# Designing a minibinder against a bacterial DUF4315 family protein

The target was a bacterial protein of the DUF4315 family, and the sequence used may represent only one of its domains. The binding site was largely helical, with a hydrophobic patch bordered by charged and polar side chains.

Target sequence: MKNMEQLEAAYQKELGLIEKHKKAAADIKKQMEHLQGKTVVQKINSMNMSGAEYDRFIRLLSSGKKTVLETADQVLGNKQKEKGDAGSSEQAIP

Starting binder, a helical minibinder of 81 residues: SSIAEEAVEQAVKLIRRYPDESELALYLLLGAYQVMYRAVAESSEEDEESEEELEELEEAMDLLMEKIEELEEEEKKKKKS

Modelled complex:
């Protein structure tokens, strides 16, 4: 049978293990978030948007000057305009 | 209204405006909400208000992922038809 001092020591040891596992879980969650962001970027790059265009989208969003909708609208509007201009600009620039 | 409801409204507006780029538009929204989630998680104190905001951002990302999966399923059905 354990005495009070032994029980208190065991309790503190278990609290330490809980804290250790919380930190490990937080680290794993950060790694998961990194991989998820990488997957989103890979999908975006596969859908006719370059990494540079995506970086511009993120920088515009982070500037705080536009909402998410306004920023996406600007980037998508530019791509729709480029599709139309691509048909015209082949003739315009020597 | 909630962050998640706002995400759905933005998705609907972008899909209507850019129907040829619907999947891309939803992935841009998803990327934006991931950035906001990380910013809140990295700068926030672990209090009840911050945890609620993170939960709403996660819900928004889940709803956007569900809509993306719906679009991809519709494309698969069209190819088989």
């Amino acid at each position: 049978m354990k005495n009070m001092e032994q029980l208190e020591a065991a309790y503190q040891k278990e609290l330490g293990l809980i804290e250790k596992h919380k930190k490990a879980a937080a680290d794993i969650k950060k790694q998961m978030e990194h991989l998820q962001g990488k997957t989103v970027v890979q999908k975006i790059n596969s859908m006719n948007m370059s990494g540079a265009e995506y970086d511009r989208f993120i920088r515009l969003l982070s500037s705080g000057k536009k909402t998410v909708l306004e920023t996406a609208d600007q980037v998508l509007g530019n791509k729709q305009k480029e599709k139309g201009d691509a048909g015209s600009s082949e003739q315009a620039i020597p | 209204s909630s962050i998640a409801e706002e995400a759905v409204e933005q998705a609907v507006k972008l899909i209507r405006r850019y129907p040829d780029e619907s999947e891309l538009a939803l992935y841009l929204l998803l990327g934006a909400y991931q950035v906001m989630y990380r910013a809140v998680a990295e700068s926030s104190e672990e209090d009840e208000e911050s945890e609620e905001e993170l939960e709403e951002l996660e819900e928004a990302m889940d709803l956007l992922m569900e809509k993306i999966e719906e679009l991809e399923e519709e494309e698969k059905k069209k190819k088989k038809s």

No experiments stand behind the structures or binding outcomes here; all are computed predictions. A script chose the substitutions, and each step was built on and compared with the current lead, the best design up to that point.

## Step 1: Leu57→Tyr

With Leu57→Tyr, the binder's predicted association with the target improved, and the variant became the current lead. Neither side chain at this third-helix position made steady contact with the target, so the contacts did not explain the gain.

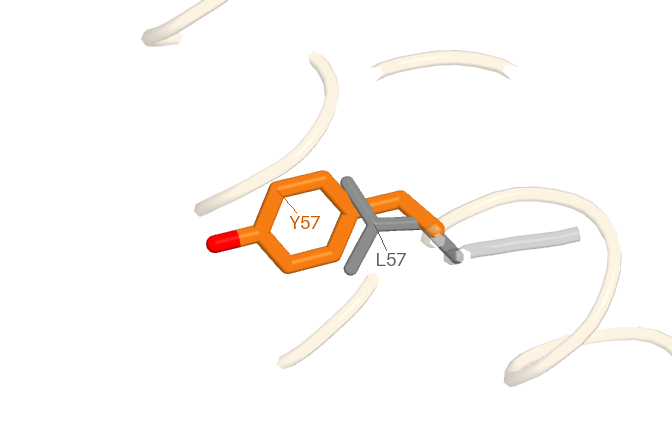
Leu57→Tyr, with no target residue near enough to draw; close-ups show the old side chain in gray, the new one in orange and target residues in blue. Throughout, dashed lines are the polar contacts of just the one model drawn; some don't hold up in repeat predictions, and the text doesn't count them.

## Step 2: Tyr18→Asn

Introduced into the current lead, Tyr18→Asn produced a large loss in predicted binding and was discarded. From the loop after the binder's first helix, Tyr18 had hydrogen-bonded to the side chain and backbone of target Asp73 and lain against target Leu76, Gly77 and Gln80. The variant could not be placed reliably on the target. Asparagine can form hydrogen bonds too, but probably lacked the reach and broad surface of the ring.

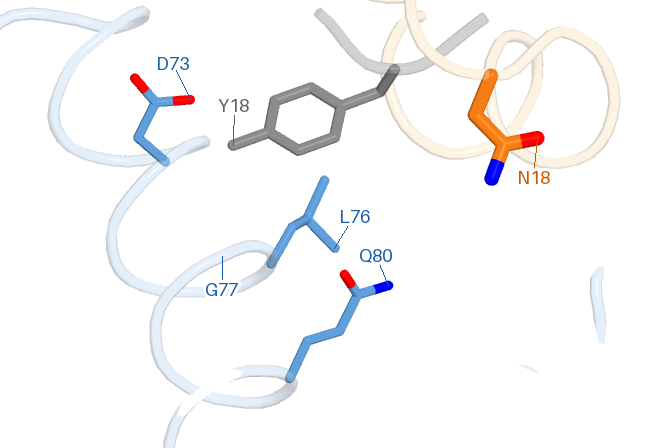
Tyr18→Asn beside target Asp73, Leu76, Gly77 and Gln80.

## Step 3: Leu24→Glu and Glu58→Arg

Leu24→Glu and Glu58→Arg, applied together, yielded a much looser binder in the prediction, with no dependable binding position, and were dropped. Leu24, in the binder's second helix, had nestled among target Ile44, Met47, Met49 and Leu76, a costly place to bury a charge. Glu58, in the third helix, had formed a salt bridge with target Lys29, which arginine would be expected to repel. Either change could have caused the loss.

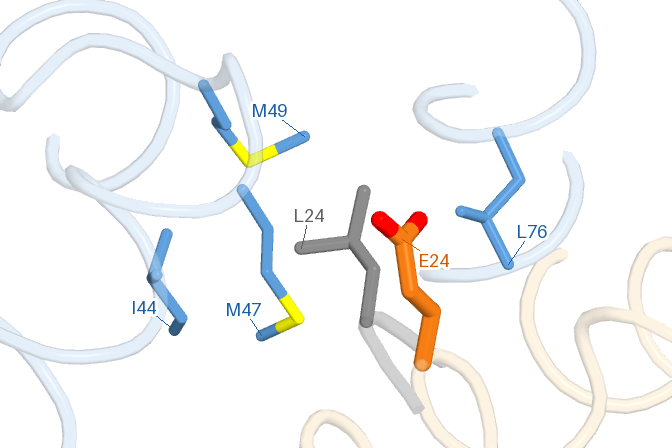
Leu24→Glu, overlaid on the earlier pose, with target Ile44, Met47, Met49 and Leu76.

## Step 4: Leu14→Ala and Glu58→Met

Introducing Leu14→Ala and Glu58→Met sharply decreased the predicted affinity, so the current lead stayed. Leu14, in the binder's first helix, had covered target Leu69 and Ala72. Alanine would leave much of that surface bare, and neutral methionine could not replace the salt bridge to target Lys29. The model found no convincing complex, and the two effects could not be separated.

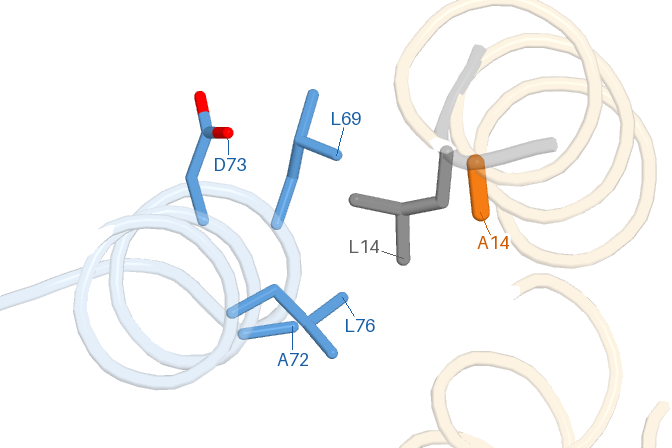
Leu14→Ala, overlaid on the earlier pose, with target Leu69, Ala72, Asp73 and Leu76.

## Step 5: Gln10→Glu and Glu21→Met

Against the current lead, the variant with Gln10→Glu and Glu21→Met was predicted to bind tighter, and both were carried forward. Binder Glu10 still touched target Leu69, though without glutamine's hydrogen bond to its backbone. In the binder's loop, Glu21 had only grazed target Leu76 and Lys83, whereas Met21 settled against Leu76, Lys79 and Gln80.

Binder Leu14 also reached target Leu76, while binder Ala32 lost contact with target Val68. Better nonpolar coverage around target Leu76 was a plausible reason for the gain, although neither substitution was tried alone.

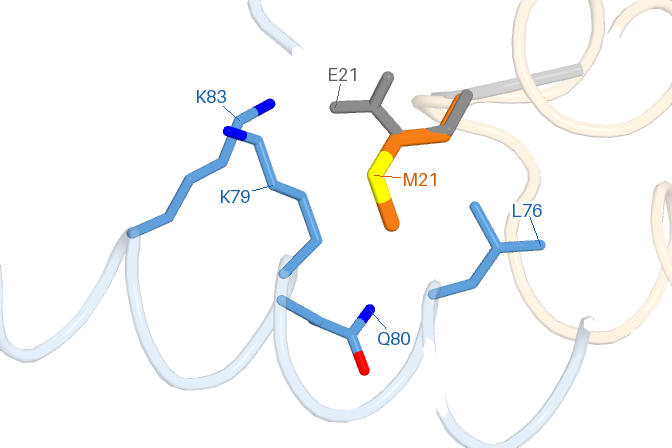
Glu21→Met with target Leu76, Lys79, Gln80 and Lys83.

## Step 6: Glu23→Leu, Val35→His and Glu42→Asp

For Glu23→Leu, Val35→His and Glu42→Asp, the prediction was enhanced binding, and all three second-helix substitutions entered the current lead. His35 kept valine's contact with target Ile58 and added a hydrogen bond to target Ser62, suiting a spot where nonpolar and polar surfaces met. Leu23 made less contact with target Met47 than glutamate had, and binder position 42 had no steady partner before or after. Binder Arg38 gained a salt bridge to target Glu33. The new polar links may have helped, but the credit belonged to the set.

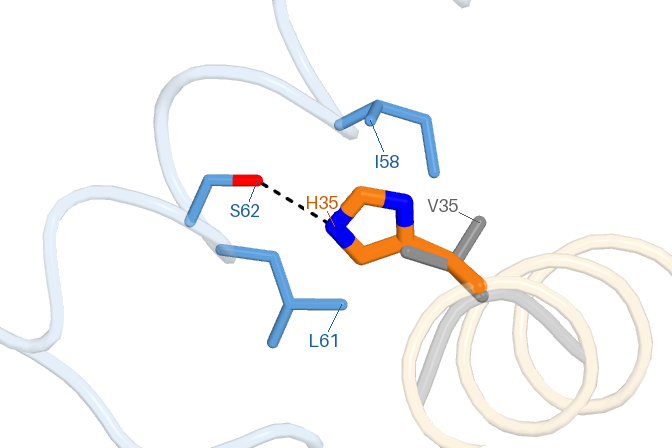
Val35→His with target Ile58, Leu61 and Ser62.

## Step 7: Leu23→Pro

With Leu23→Pro, the modelled association deteriorated severely, and the substitution was rejected. Binder Leu23 had only brushed target Met47, so lost contact hardly accounted for the lack of a credible complex. Proline restricts the backbone and has no amide hydrogen, and it may have distorted the start of the helix carrying binder Leu24, Tyr27 and Leu28.

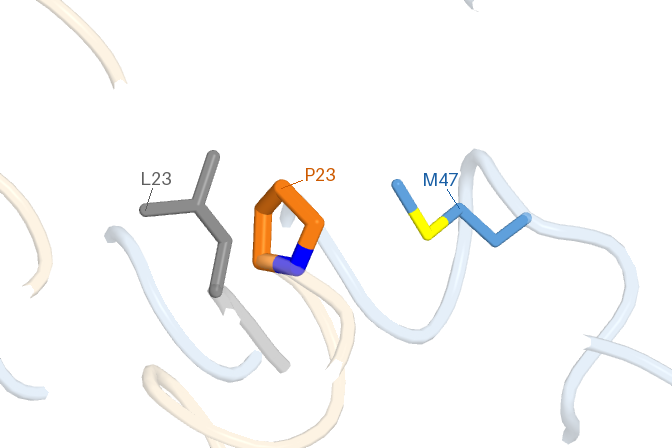
Leu23→Pro near target Met47.

## Step 8: Arg38→Asn and Met61→Lys

Introduced into the current lead, Arg38→Asn and Met61→Lys produced a gain in predicted binding and were kept. Binder Arg38 had paired with target Glu33 but also sat near the like charge of target Lys30. Neutral Asn38 rested against target Glu33 and His34. Lys61, in the binder's third helix, took over the salt bridge to Glu33 from a position where methionine had made no steady contact.

Binder Gln34 gained hydrogen bonds to target Glu33, and the backbone of binder Ala41 gained one to target Lys30. Binder Leu24 and Tyr27 lost contact with target Ile44 and Val40, respectively. Together, the substitutions seemed to relieve a repulsion while keeping a favorable charge pair.

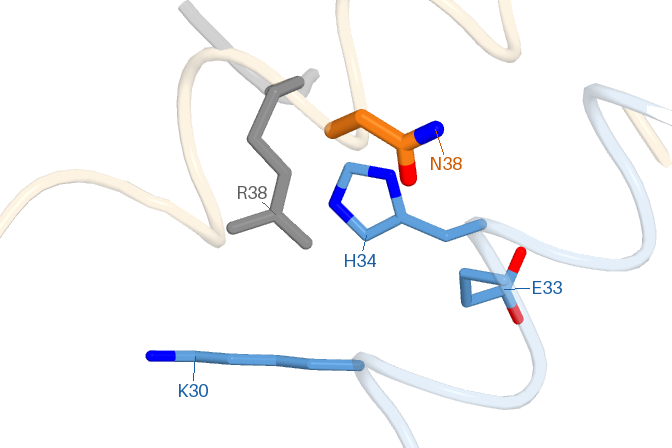
Arg38→Asn with target Lys30, Glu33 and His34.

## Step 9: Glu10→Asp and Gly31→Met

Glu10→Asp and Gly31→Met yielded a looser binder in the prediction and were not retained. The shorter binder Asp10 kept target Leu69 but lost Val68. In the binder's second helix, the backbone of Gly31 had hydrogen-bonded to target Tyr54; Met31 lacked that bond and instead pressed against target Gly37, Val40 and Tyr54.

Neighboring binder residues gained contacts with target Val40 and Ile44, but binder Gln34 lost its hydrogen bonds to target Glu33, and binder His35 left target Ile58. The added bulk may have traded well-placed interactions for less useful packing, though Asp10 could also have contributed.

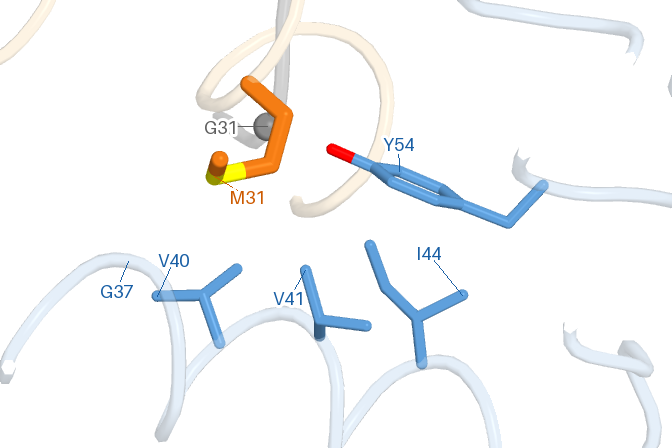
Gly31→Met with target Gly37, Val40, Val41, Ile44 and Tyr54.

## Step 10: Glu10→Arg and Leu23→Asp

Introducing Glu10→Arg and Leu23→Asp greatly decreased the predicted affinity, and both were discarded. Binder Glu10 had lain against target Val68 and Leu69, while binder Leu23 had only skimmed target Met47. The variant had no trustworthy placement. Arginine may have fitted the nonpolar patch poorly, but the old contacts did not identify a cause.

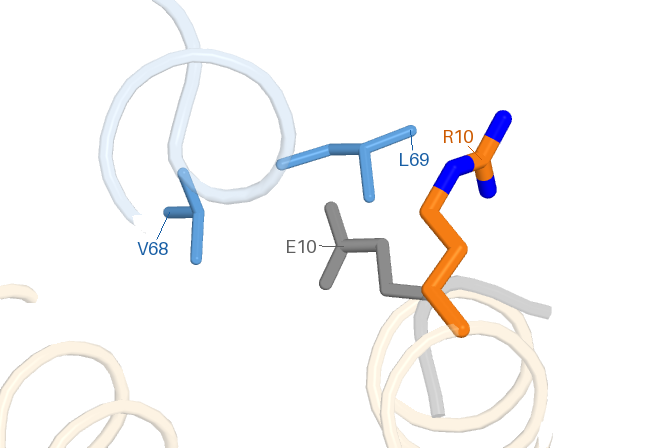
Glu10→Arg, overlaid on the earlier pose, with target Val68 and Leu69.

## Step 11: Ala32→Gly and Glu72→Lys

Against the current lead, the variant with Ala32→Gly and Glu72→Lys was predicted to bind far more weakly and was set aside. Ala32, in the binder's second helix, had touched target Phe57, and Glu72, in the third, had formed a salt bridge with target Lys43. Neither replacement made steady contact. The binder shifted, its Glu10 and Met36 leaving target Val68 and its Lys13 leaving target Leu69. Glycine may have loosened the helix, and lysine would be expected to repel the glutamate's former partner.

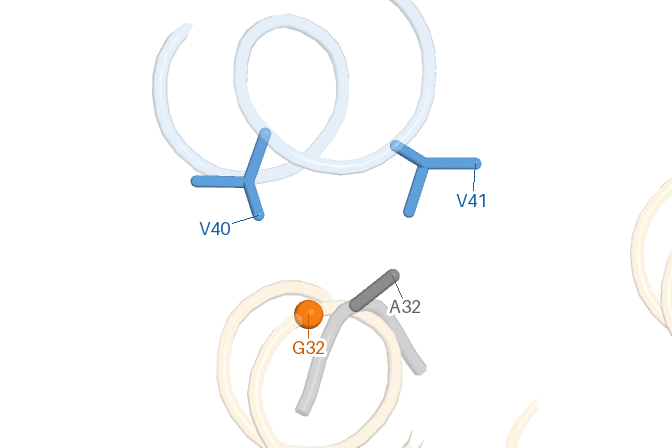
Ala32→Gly, with the old binder overlaid on the new pose, beside target Val40 and Val41.

## Step 12: Tyr18→Glu, Ser43→Leu and Lys61→Pro

For Tyr18→Glu, Ser43→Leu and Lys61→Pro, the prediction was greatly reduced binding with no reliable complex, and none was kept. Glutamate removed the binder's ring from target Asp73, Leu76, Gly77 and Gln80 and would bring a like charge toward Asp73. Proline removed the salt bridge to target Glu33 and risked kinking the third helix. Ser43, in a binder loop, had made only glancing contact with target Lys30. Given step 2, losing the tyrosine might have been enough by itself.

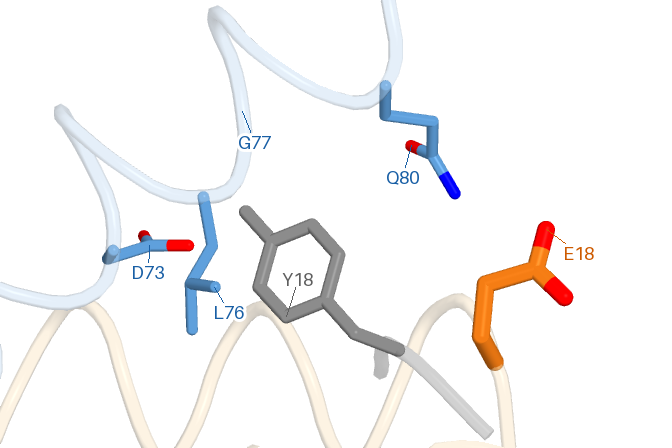
Tyr18→Glu, overlaid on the earlier pose, with target Asp73, Leu76, Gly77 and Gln80.

## Step 13: Glu10→Val, Leu24→Trp and Glu58→Ile

With Glu10→Val, Leu24→Trp and Glu58→Ile, the modelled association deteriorated greatly, and the current lead stood. Binder Val10 touched target Leu69 but no longer Val68. Trp24 kept target Met47 and Met49, hydrogen-bonded to the Met47 backbone and reached Lys79, but lost Leu76. Binder Ile58 lay against target Glu33, removing a nearby like charge but also the salt bridge to target Lys29.

Despite some new packing elsewhere, binder Tyr18 lost its hydrogen bond to target Gly77, binder Gln34 lost one to target Glu33, and binder Leu28 left target Tyr54. Tryptophan may have been too large, though its effect was not isolated.

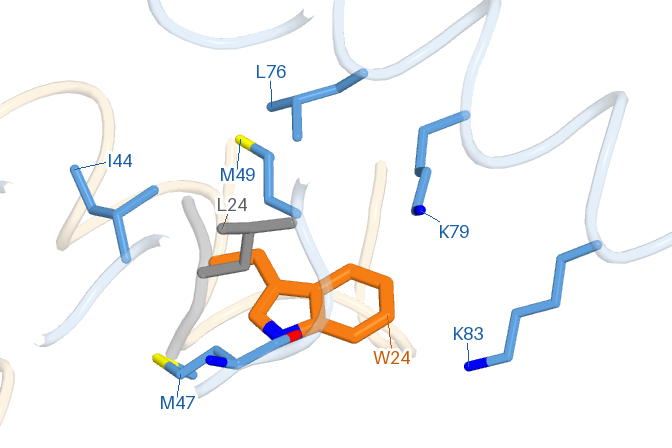
Leu24→Trp with target Ile44, Met47, Met49, Leu76, Lys79 and Lys83.

## Step 14: Leu29→Val and Gln34→Asn

Introduced into the current lead, Leu29→Val and Gln34→Asn produced a loss in predicted binding and were dropped. Both shortened side chains on the binder's second helix. Leu29 had grazed target Val68 and Ala72, and Val29 grazed only Val68. Gln34 had hydrogen-bonded to the backbone and side chain of target Glu33, which Asn34 seemed too short to do.

Binder Asn38 lost contact with target Glu33 and His34, and binder Asp42 lost a hydrogen bond to His34. New contacts with target Val68 and Ala72 apparently did not make up for the weakened polar network.

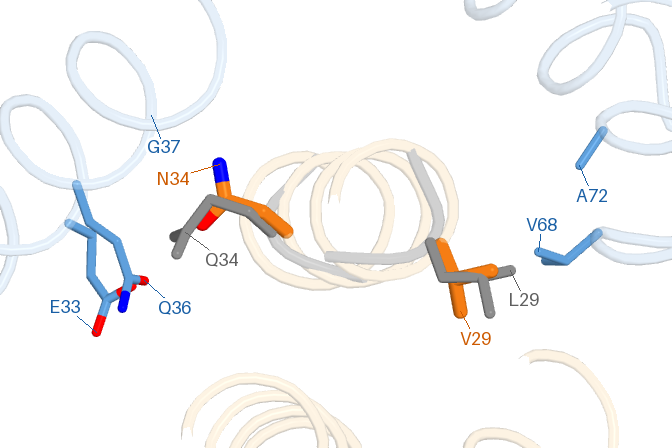
Gln34→Asn and Leu29→Val with target Glu33, Gln36, Gly37, Val68 and Ala72.

## Step 15: Glu10→Arg and Asp42→Glu

Glu10→Arg and Asp42→Glu yielded a far looser binder in the prediction, with no well-defined complex, and were rejected. Binder Glu10 had contacted target Val68 and Leu69, and binder Asp42 had hydrogen-bonded to target His34. Earlier leads had tolerated Glu42, and Arg10 also featured in step 10, so arginine was the likelier cause, though it was never tried alone.

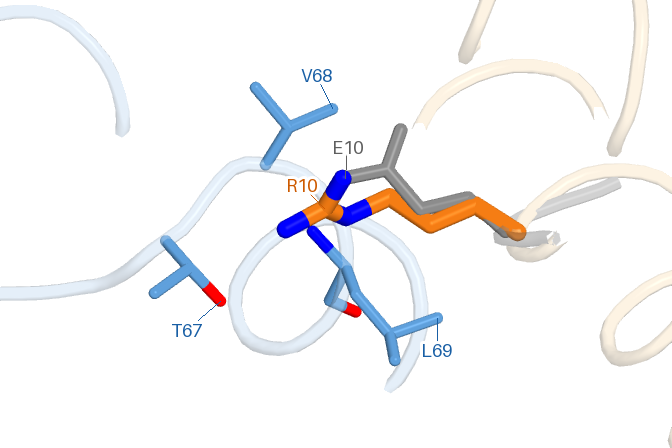
Glu10→Arg, overlaid on the earlier pose, with target Thr67, Val68 and Leu69.

## Step 16: Leu24→Phe and Glu58→Asp

Introducing Leu24→Phe and Glu58→Asp strongly decreased the predicted affinity, and neither was kept. Like tryptophan, binder Phe24 retained target Met47 and Met49 but lost Leu76. Binder Asp58 kept its charge yet made no steady contact, apparently falling short of target Lys29. Binder Met21, Tyr27 and Asn38 also lost contact with target Lys79, Ile44 and Glu33, respectively. Shape and length seemed to matter even when the chemistry was conserved.

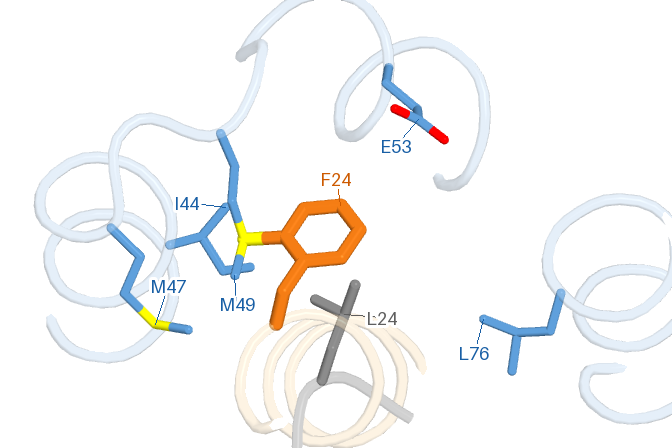
Leu24→Phe with target Ile44, Met47, Met49, Glu53 and Leu76.

## The final design

The best design overall came from step 8. It carried Gln10→Glu, Glu21→Met, Glu23→Leu, Val35→His, Arg38→Asn, Glu42→Asp, Leu57→Tyr and Met61→Lys. It was predicted to bind far better than the starting design, with a confidently modelled interface.

Final sequence: SSIAEEAVEEAVKLIRRYPDMSLLALYLLLGAYQHMYNAVADSSEEDEESEEELEEYEEAKDLLMEKIEELEEEEKKKKKS

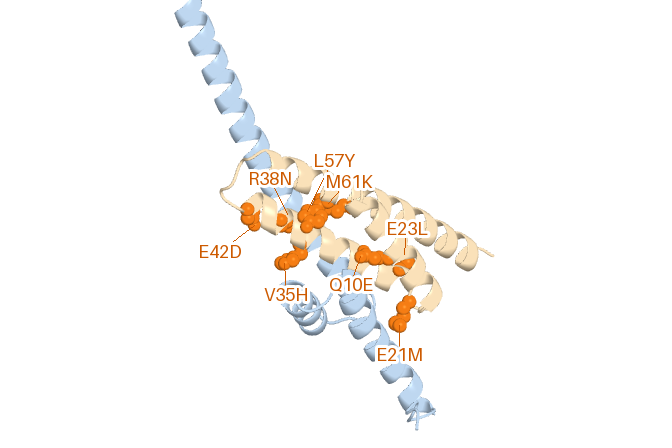
The final complex, with the target in pale blue, the binder in pale orange and side chains that differ from the start as orange spheres.

## What the predictions favored

The predictions favored nonpolar coverage of target Met47, Met49, Tyr54, Phe57, Leu69 and Leu76, supplied by binder Leu14, Met21, Leu24, Tyr27, Leu28 and Ala32. Binder Tyr18 combined a broad ring with hydrogen bonds to target Asp73 and Gly77, and its replacement alone caused a large predicted loss. Leucine appeared to suit binder position 24 better than charged or aromatic residues, and small side chains appeared to suit positions 31 and 32.

Around this core, the predictions favored polar groups of the right length and charge. Binder Gln34, Asn38 and Lys61 met target Glu33, binder His35 bonded to target Ser62, and binder Asp42 to target His34. Binder Arg17, Asp20, Glu58 and Glu72 paired with target Asp73, Lys83, Lys29 and Lys43, respectively.

The predictions argued against proline at binder position 23 and against losing Tyr18. With less certainty, because these changes always came with others, they also disfavored arginine at binder position 10, bulk at 31, glycine at 32, shortening Leu14 or Gln34, and replacing the glutamates at 58 and 72.